# Pairing with a Strand of an Lrp Family Regulator

How does a small protein hold on to a β-strand? The strand's backbone needs hydrogen-bond partners, while its side chains, some oily and some charged, each need suitable neighbours. That is the problem posed by our target, a DNA-binding Lrp family transcriptional regulator from Actinomycetes.

The target sequence is: MTEKVRAAPVDHQAAAGPVVLDELDRSVLALLRADARMSVRAIARELNRSPGAVGERIARLEAAQVITGYHAEVDLARLGYLHTLVVVRTNDDQHSDSCAETLSHLEEVHTVWVVTGSWDLVVECYVRDAFHLRELLQGTLRGIEGVIHTEAMIVLDSVGAAGEQADEHDRPVG

We start from this 63-residue minibinder: MNESLSEEHQRVLRIMRAFARARGFRDTQYFYNVDRDEYLLRADGRVFFVRWEDGQIYFFELR

Backbone model:
Amino acid sequence: MTEKVRAAPVDHQAAAGPVVLDELDRSVLALLRADARMSVRAIARELNRSPGAVGERIARLEAAQVITGYHAEVDLARLGYLHTLVVVRTNDDQHSDSCAETLSHLEEVHTVWVVTGSWDLVVECYVRDAFHLRELLQGTLRGIEGVIHTEAMIVLDSVGAAGEQADEHDRPVG
Amino acid sequence: MNESLSEEHQRVLRIMRAFARARGFRDTQYFYNVDRDEYLLRADGRVFFVRWEDGQIYFFELR
């Protein structure tokens, strides 16, 4: 029997409750979230603070894993990829976890969610075309131990994408 | 619009978008289910599928 032990974060402190941010931390985060390519000096100038202070704050936020990374956002559909969702049903929870791990390493797979309900996994993929999608489903997913059933959906379009901040003001009804 | 989409997908997508616009839906997601050969629209928490009968398209809401 082998159980995978989750490693602690790379930082030197065990995770406790939520990280507490002061006003400067929040201001630095807001600027980086709006423009991640903003330099330390530009942030410092915007906030009327020293570059050293800002740099130290950014380093702390990274070490605490409040800032988990920097990435280019790429619209793969404009590059001709098909955006697909594959729902997967597995025969038990252990196979759901192992399947999700296997899928997370595939080049085509962007995200794997372990979910509840009629399906066990939701897999977000980007594939070159319909032939590639068929090969992924038939050549790879069907071969994963524990997979009972899959259904694939091509995302044709979406409006109001999940990345948009919702105006979730608790507005009075009517 | 994704250039990889077939002409049929694009045509049906235009019809689904017109349906959603006419009803004022704000958060819309448009899918083609490969296994069922079926188009789906998720709009403001509601789900519709599209059927072709006698040369006409109908929208049916799933509960």
């Amino acid at each position: 029997m082998t159980e995978k032990v989750r490693a602690a974060p790379v930082d030197h402190q065990a995770a406790a409750g939520p990280v507490v941010l002061d006003e400067l931390d929040r201001s630095v985060l807001a600027l980086l979230r709006a423009d991640a390519r903003m330099s330390v000096r530009a942030i410092a100038r915007e906030l009327n603070r020293s570059p050293g202070a800002v740099g130290e704050r950014i380093a702390r936020l990274e070490a605490a894993q409040v800032i988990t990374g920097y990435h280019a956002e790429v619209d793969l559909a404009r590059l001709g990829y098909l955006h697909t969702l594959v729902v997967v049903r597995t025969n038990d929870d252990q196979h759901s976890d192992s399947c999700a791990e296997t899928l997370s390493h595939l080049e085509e797979v962007h995200t794997v969610w372990v979910v509840t309900g009629s399906w066990d996994l939701v897999v977000e993929c980007y594939v070159r075309d319909a032939f590639h999608l068929r090969e992924l489903l038939q050549g790879t997913l069907r071969g994963i131990e524990g997979v009972i059933h899959t259904e694939a959906m091509i995302v044709l379009d979406s409006v109001g994408a999940a990345g948009e901040q919702a105006d979730e003001h608790d507005r009075p009804v009517g | 619009m994704n250039e990889s989409l077939s002409e049929e997908h694009q045509r049906v997508l235009r019809i689904m978008r017109a349906f959603a616009r006419a009803r004022g839906f704000r958060d819309t997601q448009y899918f083609y289910n490969v296994d069922r050969d079926e188009y789906l629209l998720r709009a403001d928490g509601r789900v519709f599928f599209v059927r072709w009968e006698d040369g006409q398209i109908y929208f049916f809401e799933l509960r």

All structures and binding changes here are computed, and none is measured in the lab.

In the starting model, the binder's first strand and the loop after it pair with the target's backbone from A152 to V159. Binder L5, H9, L13, Y32 and Y39 gather around target L156, while binder R17 and R36 form salt bridges with target D157 and E151, respectively. Each mutant is made from, and compared with, the best design so far, which we call the reference.

## The N-terminal loop and the surroundings of target L156

Would N2E/S4T/Y39H leave the binder holding the target any differently? Yes, it is predicted to bind much more weakly. In the reference, binder N2 and S4 hydrogen-bond to the backbone of target Y81 and G80, S4 also touches target L82, and binder Y39 rests against target L156. The mutant cannot be placed reliably on the target, so we cannot tell which edit does the harm.

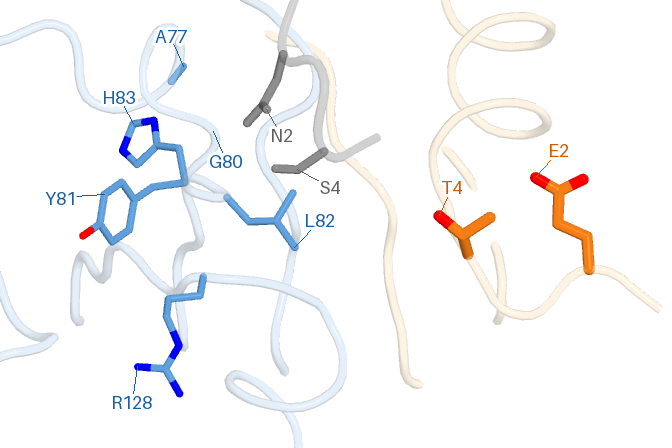
N2E/S4T laid onto the earlier design's pose near target G80, Y81 and L82, with old side chains gray, new ones orange and target residues blue. Dashes in these pictures mark polar contacts in a single prediction; the text counts only contacts that most of the models share.

Could L5A/D27T/V34M boost binding? No, predicted binding falls steeply, and no dependable pose emerges. Binder L5 ordinarily touches target L156, D27 grazes target V159 and G160, and V34 pairs with the backbone of target A152 while leaning on I154. Alanine may reach too little and methionine too far, but their effects are not separated here.

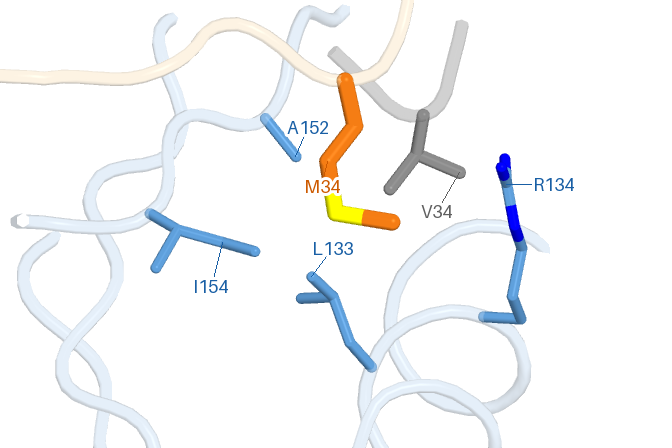
V34M beside target L133, A152 and I154.

Where does Y39F stand relative to the reference? Far behind it in predicted binding. Phenylalanine retains the ring that meets target L156 and lacks only the hydroxyl, yet the binder's placement becomes uncertain. That contact does not explain the loss; perhaps the hydroxyl supports the binder's own fold.

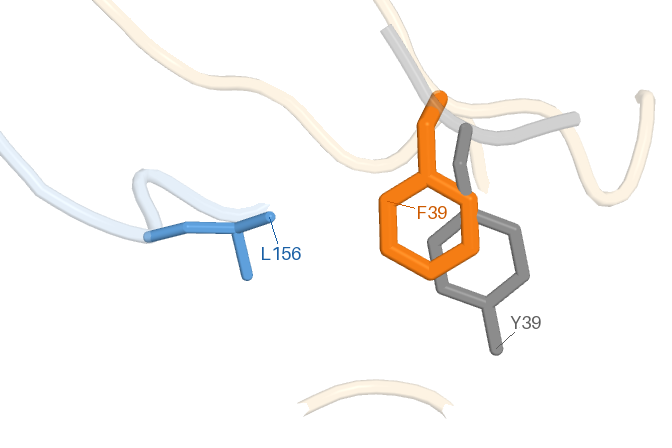
Y39F beside target L156.

## The paired strand and the loop after it

If we adopted Y30F, would it be worth keeping? No, predicted binding declines. Both tyrosine and phenylalanine make backbone hydrogen bonds with target L156 and D157 and lie against D157, so the contacts offer no reason for the drop.

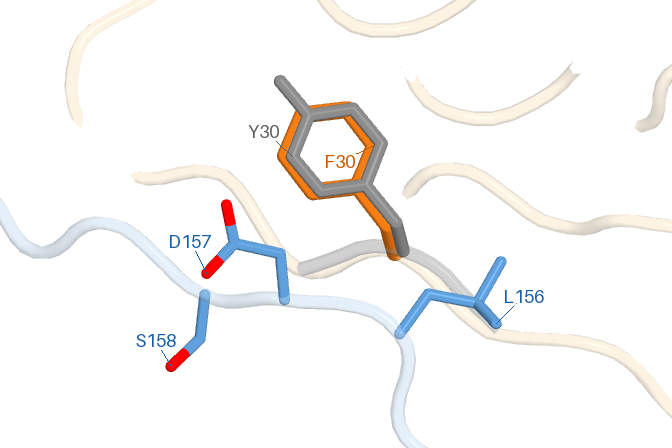
Y30F alongside target L156, D157 and S158.

Would Q29T make any difference to binding? Yes, the mutant is predicted to bind more strongly. Glutamine only brushes target D157 and S158, whereas threonine settles against S158. Threonine branches at its β-carbon and favors extended backbones, so it may also steady the pairing strand. Q29T is carried forward in a new reference.

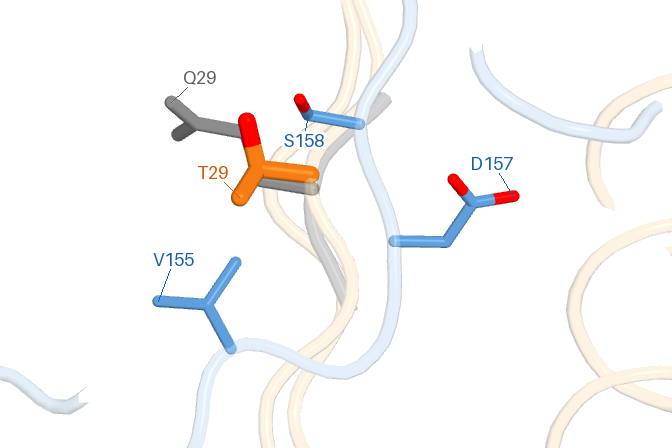
Q29T near target V155, D157 and S158.

Could R17Q/V34P/R36K tighten the binder's grip? No, binding is expected to weaken greatly, and the complex has no trustworthy arrangement. The edits alter the arginines that bridge to target D157 and E151, along with the valine that pairs with target A152. Proline is a reasonable suspect because it has no backbone NH to donate, though it is not tested alone.

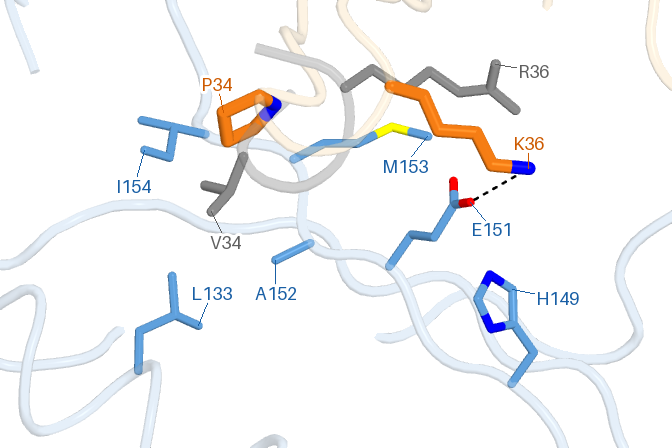
V34P/R36K near target E151, A152 and I154.

## The helix and the loop before the strand

How does L13H/R26Q/Y39W compare with the reference? It is predicted to lag far behind, with no clear docking position. Before the edits, binder L13 lies against target L156 and D157, Y39 also meets L156, and R26 skims target V159 to A161. A polar histidine or a bulky tryptophan could plausibly upset the fit around that target leucine.

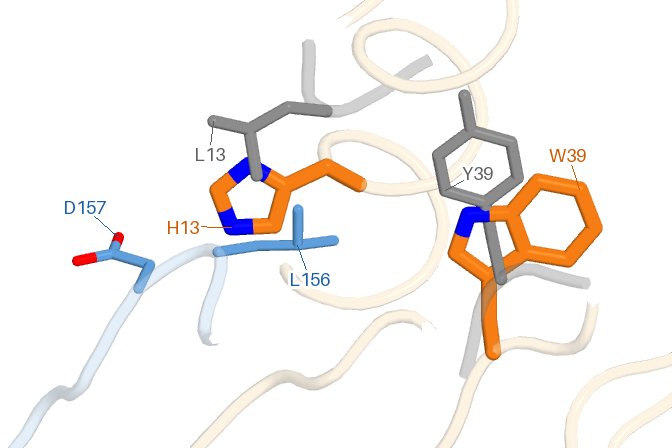
L13H/Y39W around target L156 and D157.

Would N2E/L13A/D27Q be worth holding on to? No, computed binding declines sharply. Binder N2 touches target G80 and hydrogen-bonds to the backbone of Y81, but glutamate finds no lasting partner. Binder A13 still reaches target L156 but loses D157, and Q27 stays on the fringe, as D27 does. The losses at positions 2 and 13 seem the likeliest causes.

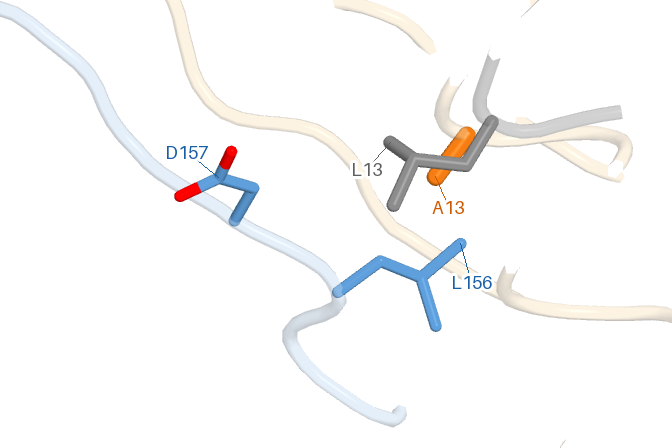
L13A next to target L156 and D157.

Would D27H change how well the binder holds? No, predicted binding is essentially the same. Aspartate grazes target V159, G160 and A161, while histidine sits against G160. Meanwhile binder T29 loses its contact with target S158, so gain and loss may cancel. The reference keeps D27.

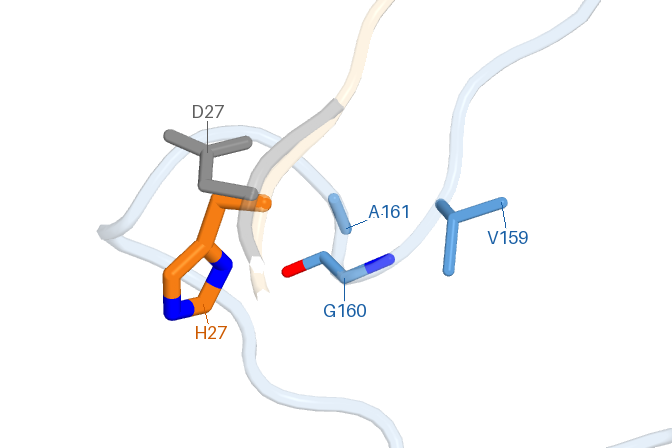
D27H near target V159, G160 and A161.

## The side chains flanking the target strand

Could L5F/R17I/F31W raise affinity? No, predicted affinity drops a long way, and the model cannot settle on a pose. Isoleucine cannot reproduce the salt bridge from binder R17 to target D157. The other edits add bulk where binder L5 meets target L156 and where binder F31 meets target L85, M153 and V155. Lost polarity, crowding or both may be responsible.

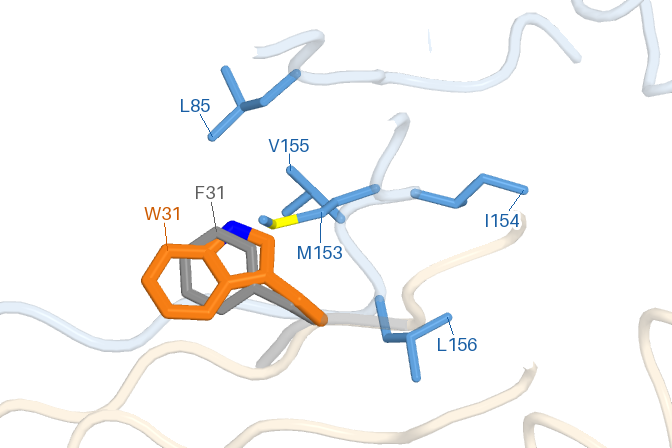
F31W among target L85, M153 and V155.

Where does L5F stand on its own? Far behind the reference, according to the prediction. Replacing the leucine that touches target L156 is enough to leave the binder without a reliable placement. Both side chains are hydrophobic, so the larger, stiffer ring may be hard to accommodate in this particular sequence.

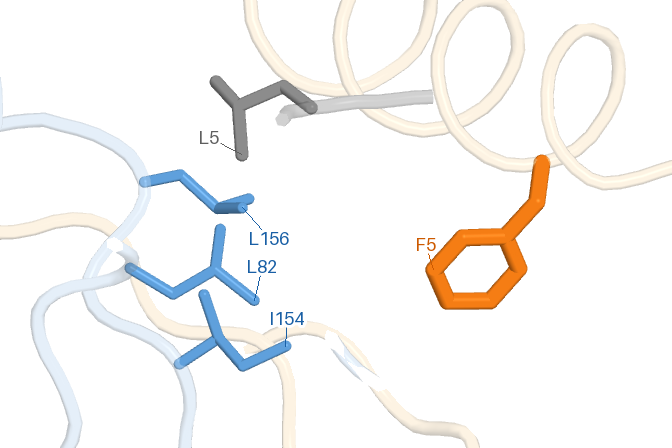
L5F laid onto the earlier design's pose near target L82, I154 and L156.

If N2L/Y30M/D35Y were adopted, would it earn its place? No, modelled binding deteriorates badly and the pose is uncertain. In the reference, binder N2 and D35 hydrogen-bond to the backbone of target Y81 and A152, and Y30 lies against target D157. Leucine has no polar group and tyrosine is much larger than aspartate, so those bonds may be lost. Removing the ring at position 30 could also matter.

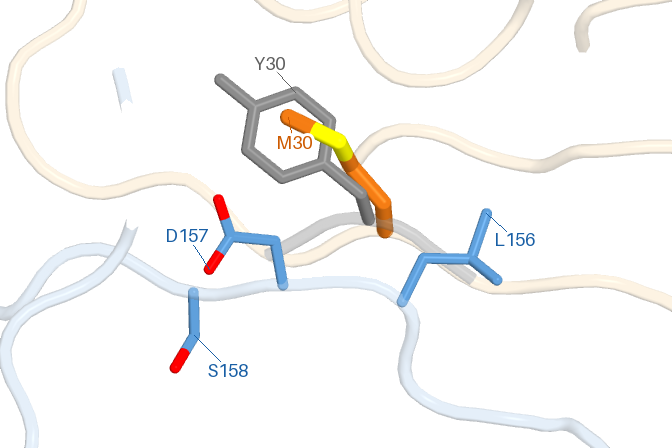
Y30M laid onto the earlier design's pose beside target L156, D157 and S158.

Would T28S/Y30F/L40F bind any differently from the reference? Yes, it is expected to bind more strongly. Binder S28 preserves the backbone pairing with target V159, and F30 preserves that with L156 and D157. Where binder L40 scarcely reaches target M153, F40 rests against it, although binder T29 loses its contact with target S158.

An aromatic ring is a good partner for methionine, and Y30F alone was unfavorable earlier, which makes L40F a tempting explanation. No mutant isolates it, however, so the credit belongs to the set. All three edits join Q29T in the reference.

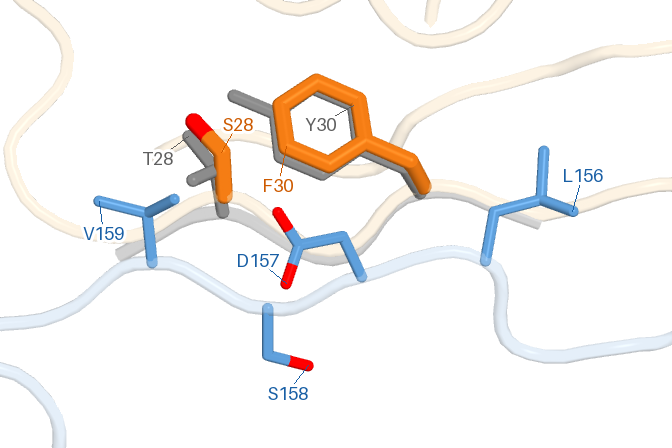
T28S/Y30F along target L156, D157, S158 and V159.

Could M16K/F31Y/Y32K strengthen the interaction? No, predicted binding is greatly reduced, with no credible pose. In the reference, binder M16 lightly touches target L156, F31 sits on target V155, and Y32 covers L156 while pairing with the backbone of target I154. Bringing lysine charges and a hydroxyl to this oily surface probably carries a cost.

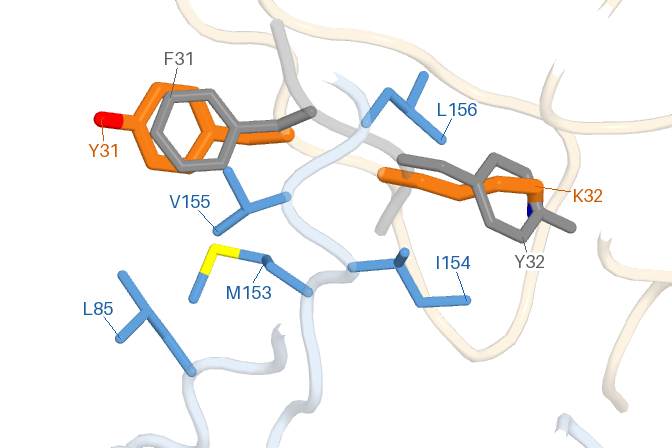
F31Y/Y32K laid onto the earlier design's pose near target L85, I154, V155 and L156.

Where would you place E3P/L5F/R17Q against the reference? The prediction puts it ahead. Binder E3 has no stable target contact, but P3 lies against target G80. Binder F5 keeps leucine's contact with target L156 and also reaches L82. Binder Q17 replaces the salt bridge to target D157 with a hydrogen bond, and T29 gains a hydrogen bond to target S158.

Recall that L5F alone fared very poorly. Proline may shape the loop so that the ring fits, but R17Q and the inherited T28S/Y30F/L40F also distinguish this mutant from that one. E3P/L5F/R17Q is carried forward as a group.

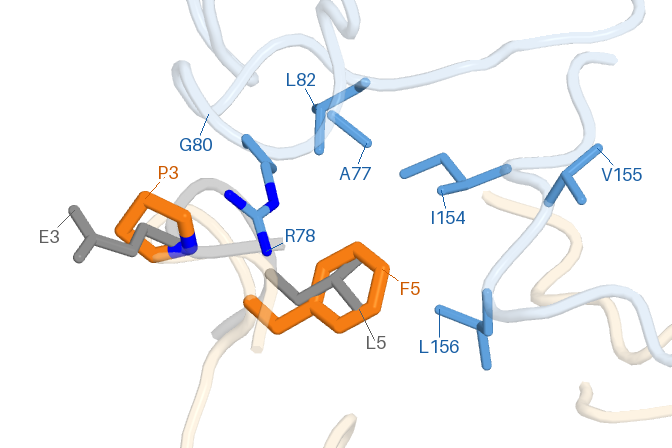
E3P/L5F near target G80, L82 and L156.

Would Y32I be worth adopting? No, predicted binding falls heavily, and the binder's position is no longer well defined. Tyrosine pairs with the backbone of target I154 and covers L156. Isoleucine is hydrophobic and suits strands, so those properties appear insufficient here. The ring, its hydroxyl or both may be needed.

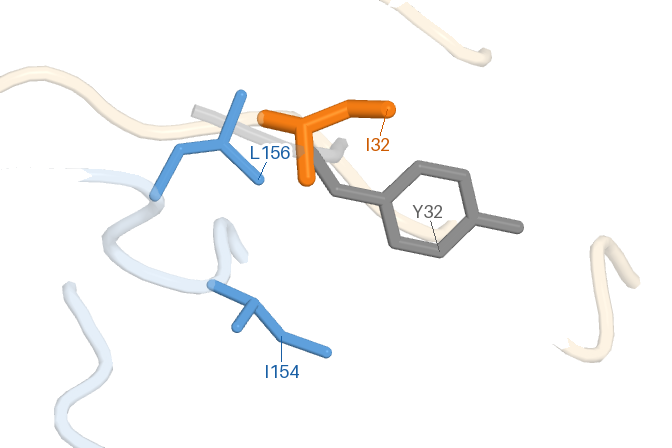
Y32I beside target I154 and L156.

## The interface as a whole

The best design overall carries E3P/L5F/R17Q/T28S/Q29T/Y30F/L40F. Its interface is modelled with confidence, and it is predicted to bind far better than the starting design.

Its sequence is: MNPSFSEEHQRVLRIMQAFARARGFRDSTFFYNVDRDEYFLRADGRVFFVRWEDGQIYFFELR

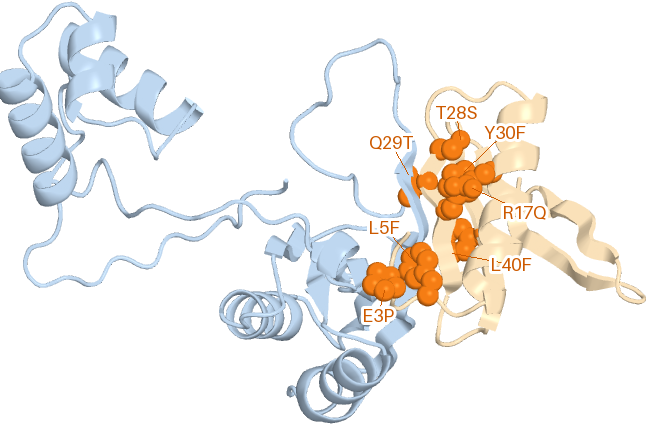
The whole final complex, with the target pale blue, the binder pale orange and side chains that differ from the start as orange spheres.

What, then, does this target want? The predictions favor a binder strand that pairs with the target's backbone through positions 28, 30 and 32, continued by V34. Along it they favor small hydroxyl-bearing side chains at 28 and 29, aromatic rings at 30 and 31, and tyrosine at 32. Target L156 is surrounded by binder F5, H9, L13, Y32 and Y39, while target M153 meets binder N33 and F40.

Around this core, the favored design keeps polar partners: binder N2 and S4 for the backbone of target Y81 and G80, Q17 for target D157, D35 for target R142 and A152, and N33 and R36 for target E151.

The predictions argue against replacing binder Y32 or Y39, even with something as similar as phenylalanine at 39. More tentatively, since these edits come in groups, they disfavor losing N2, placing proline at 34 and bringing lysines near target L156. They favor phenylalanine at binder positions 5 and 30 only in the company of other edits, so neither should be borrowed on its own.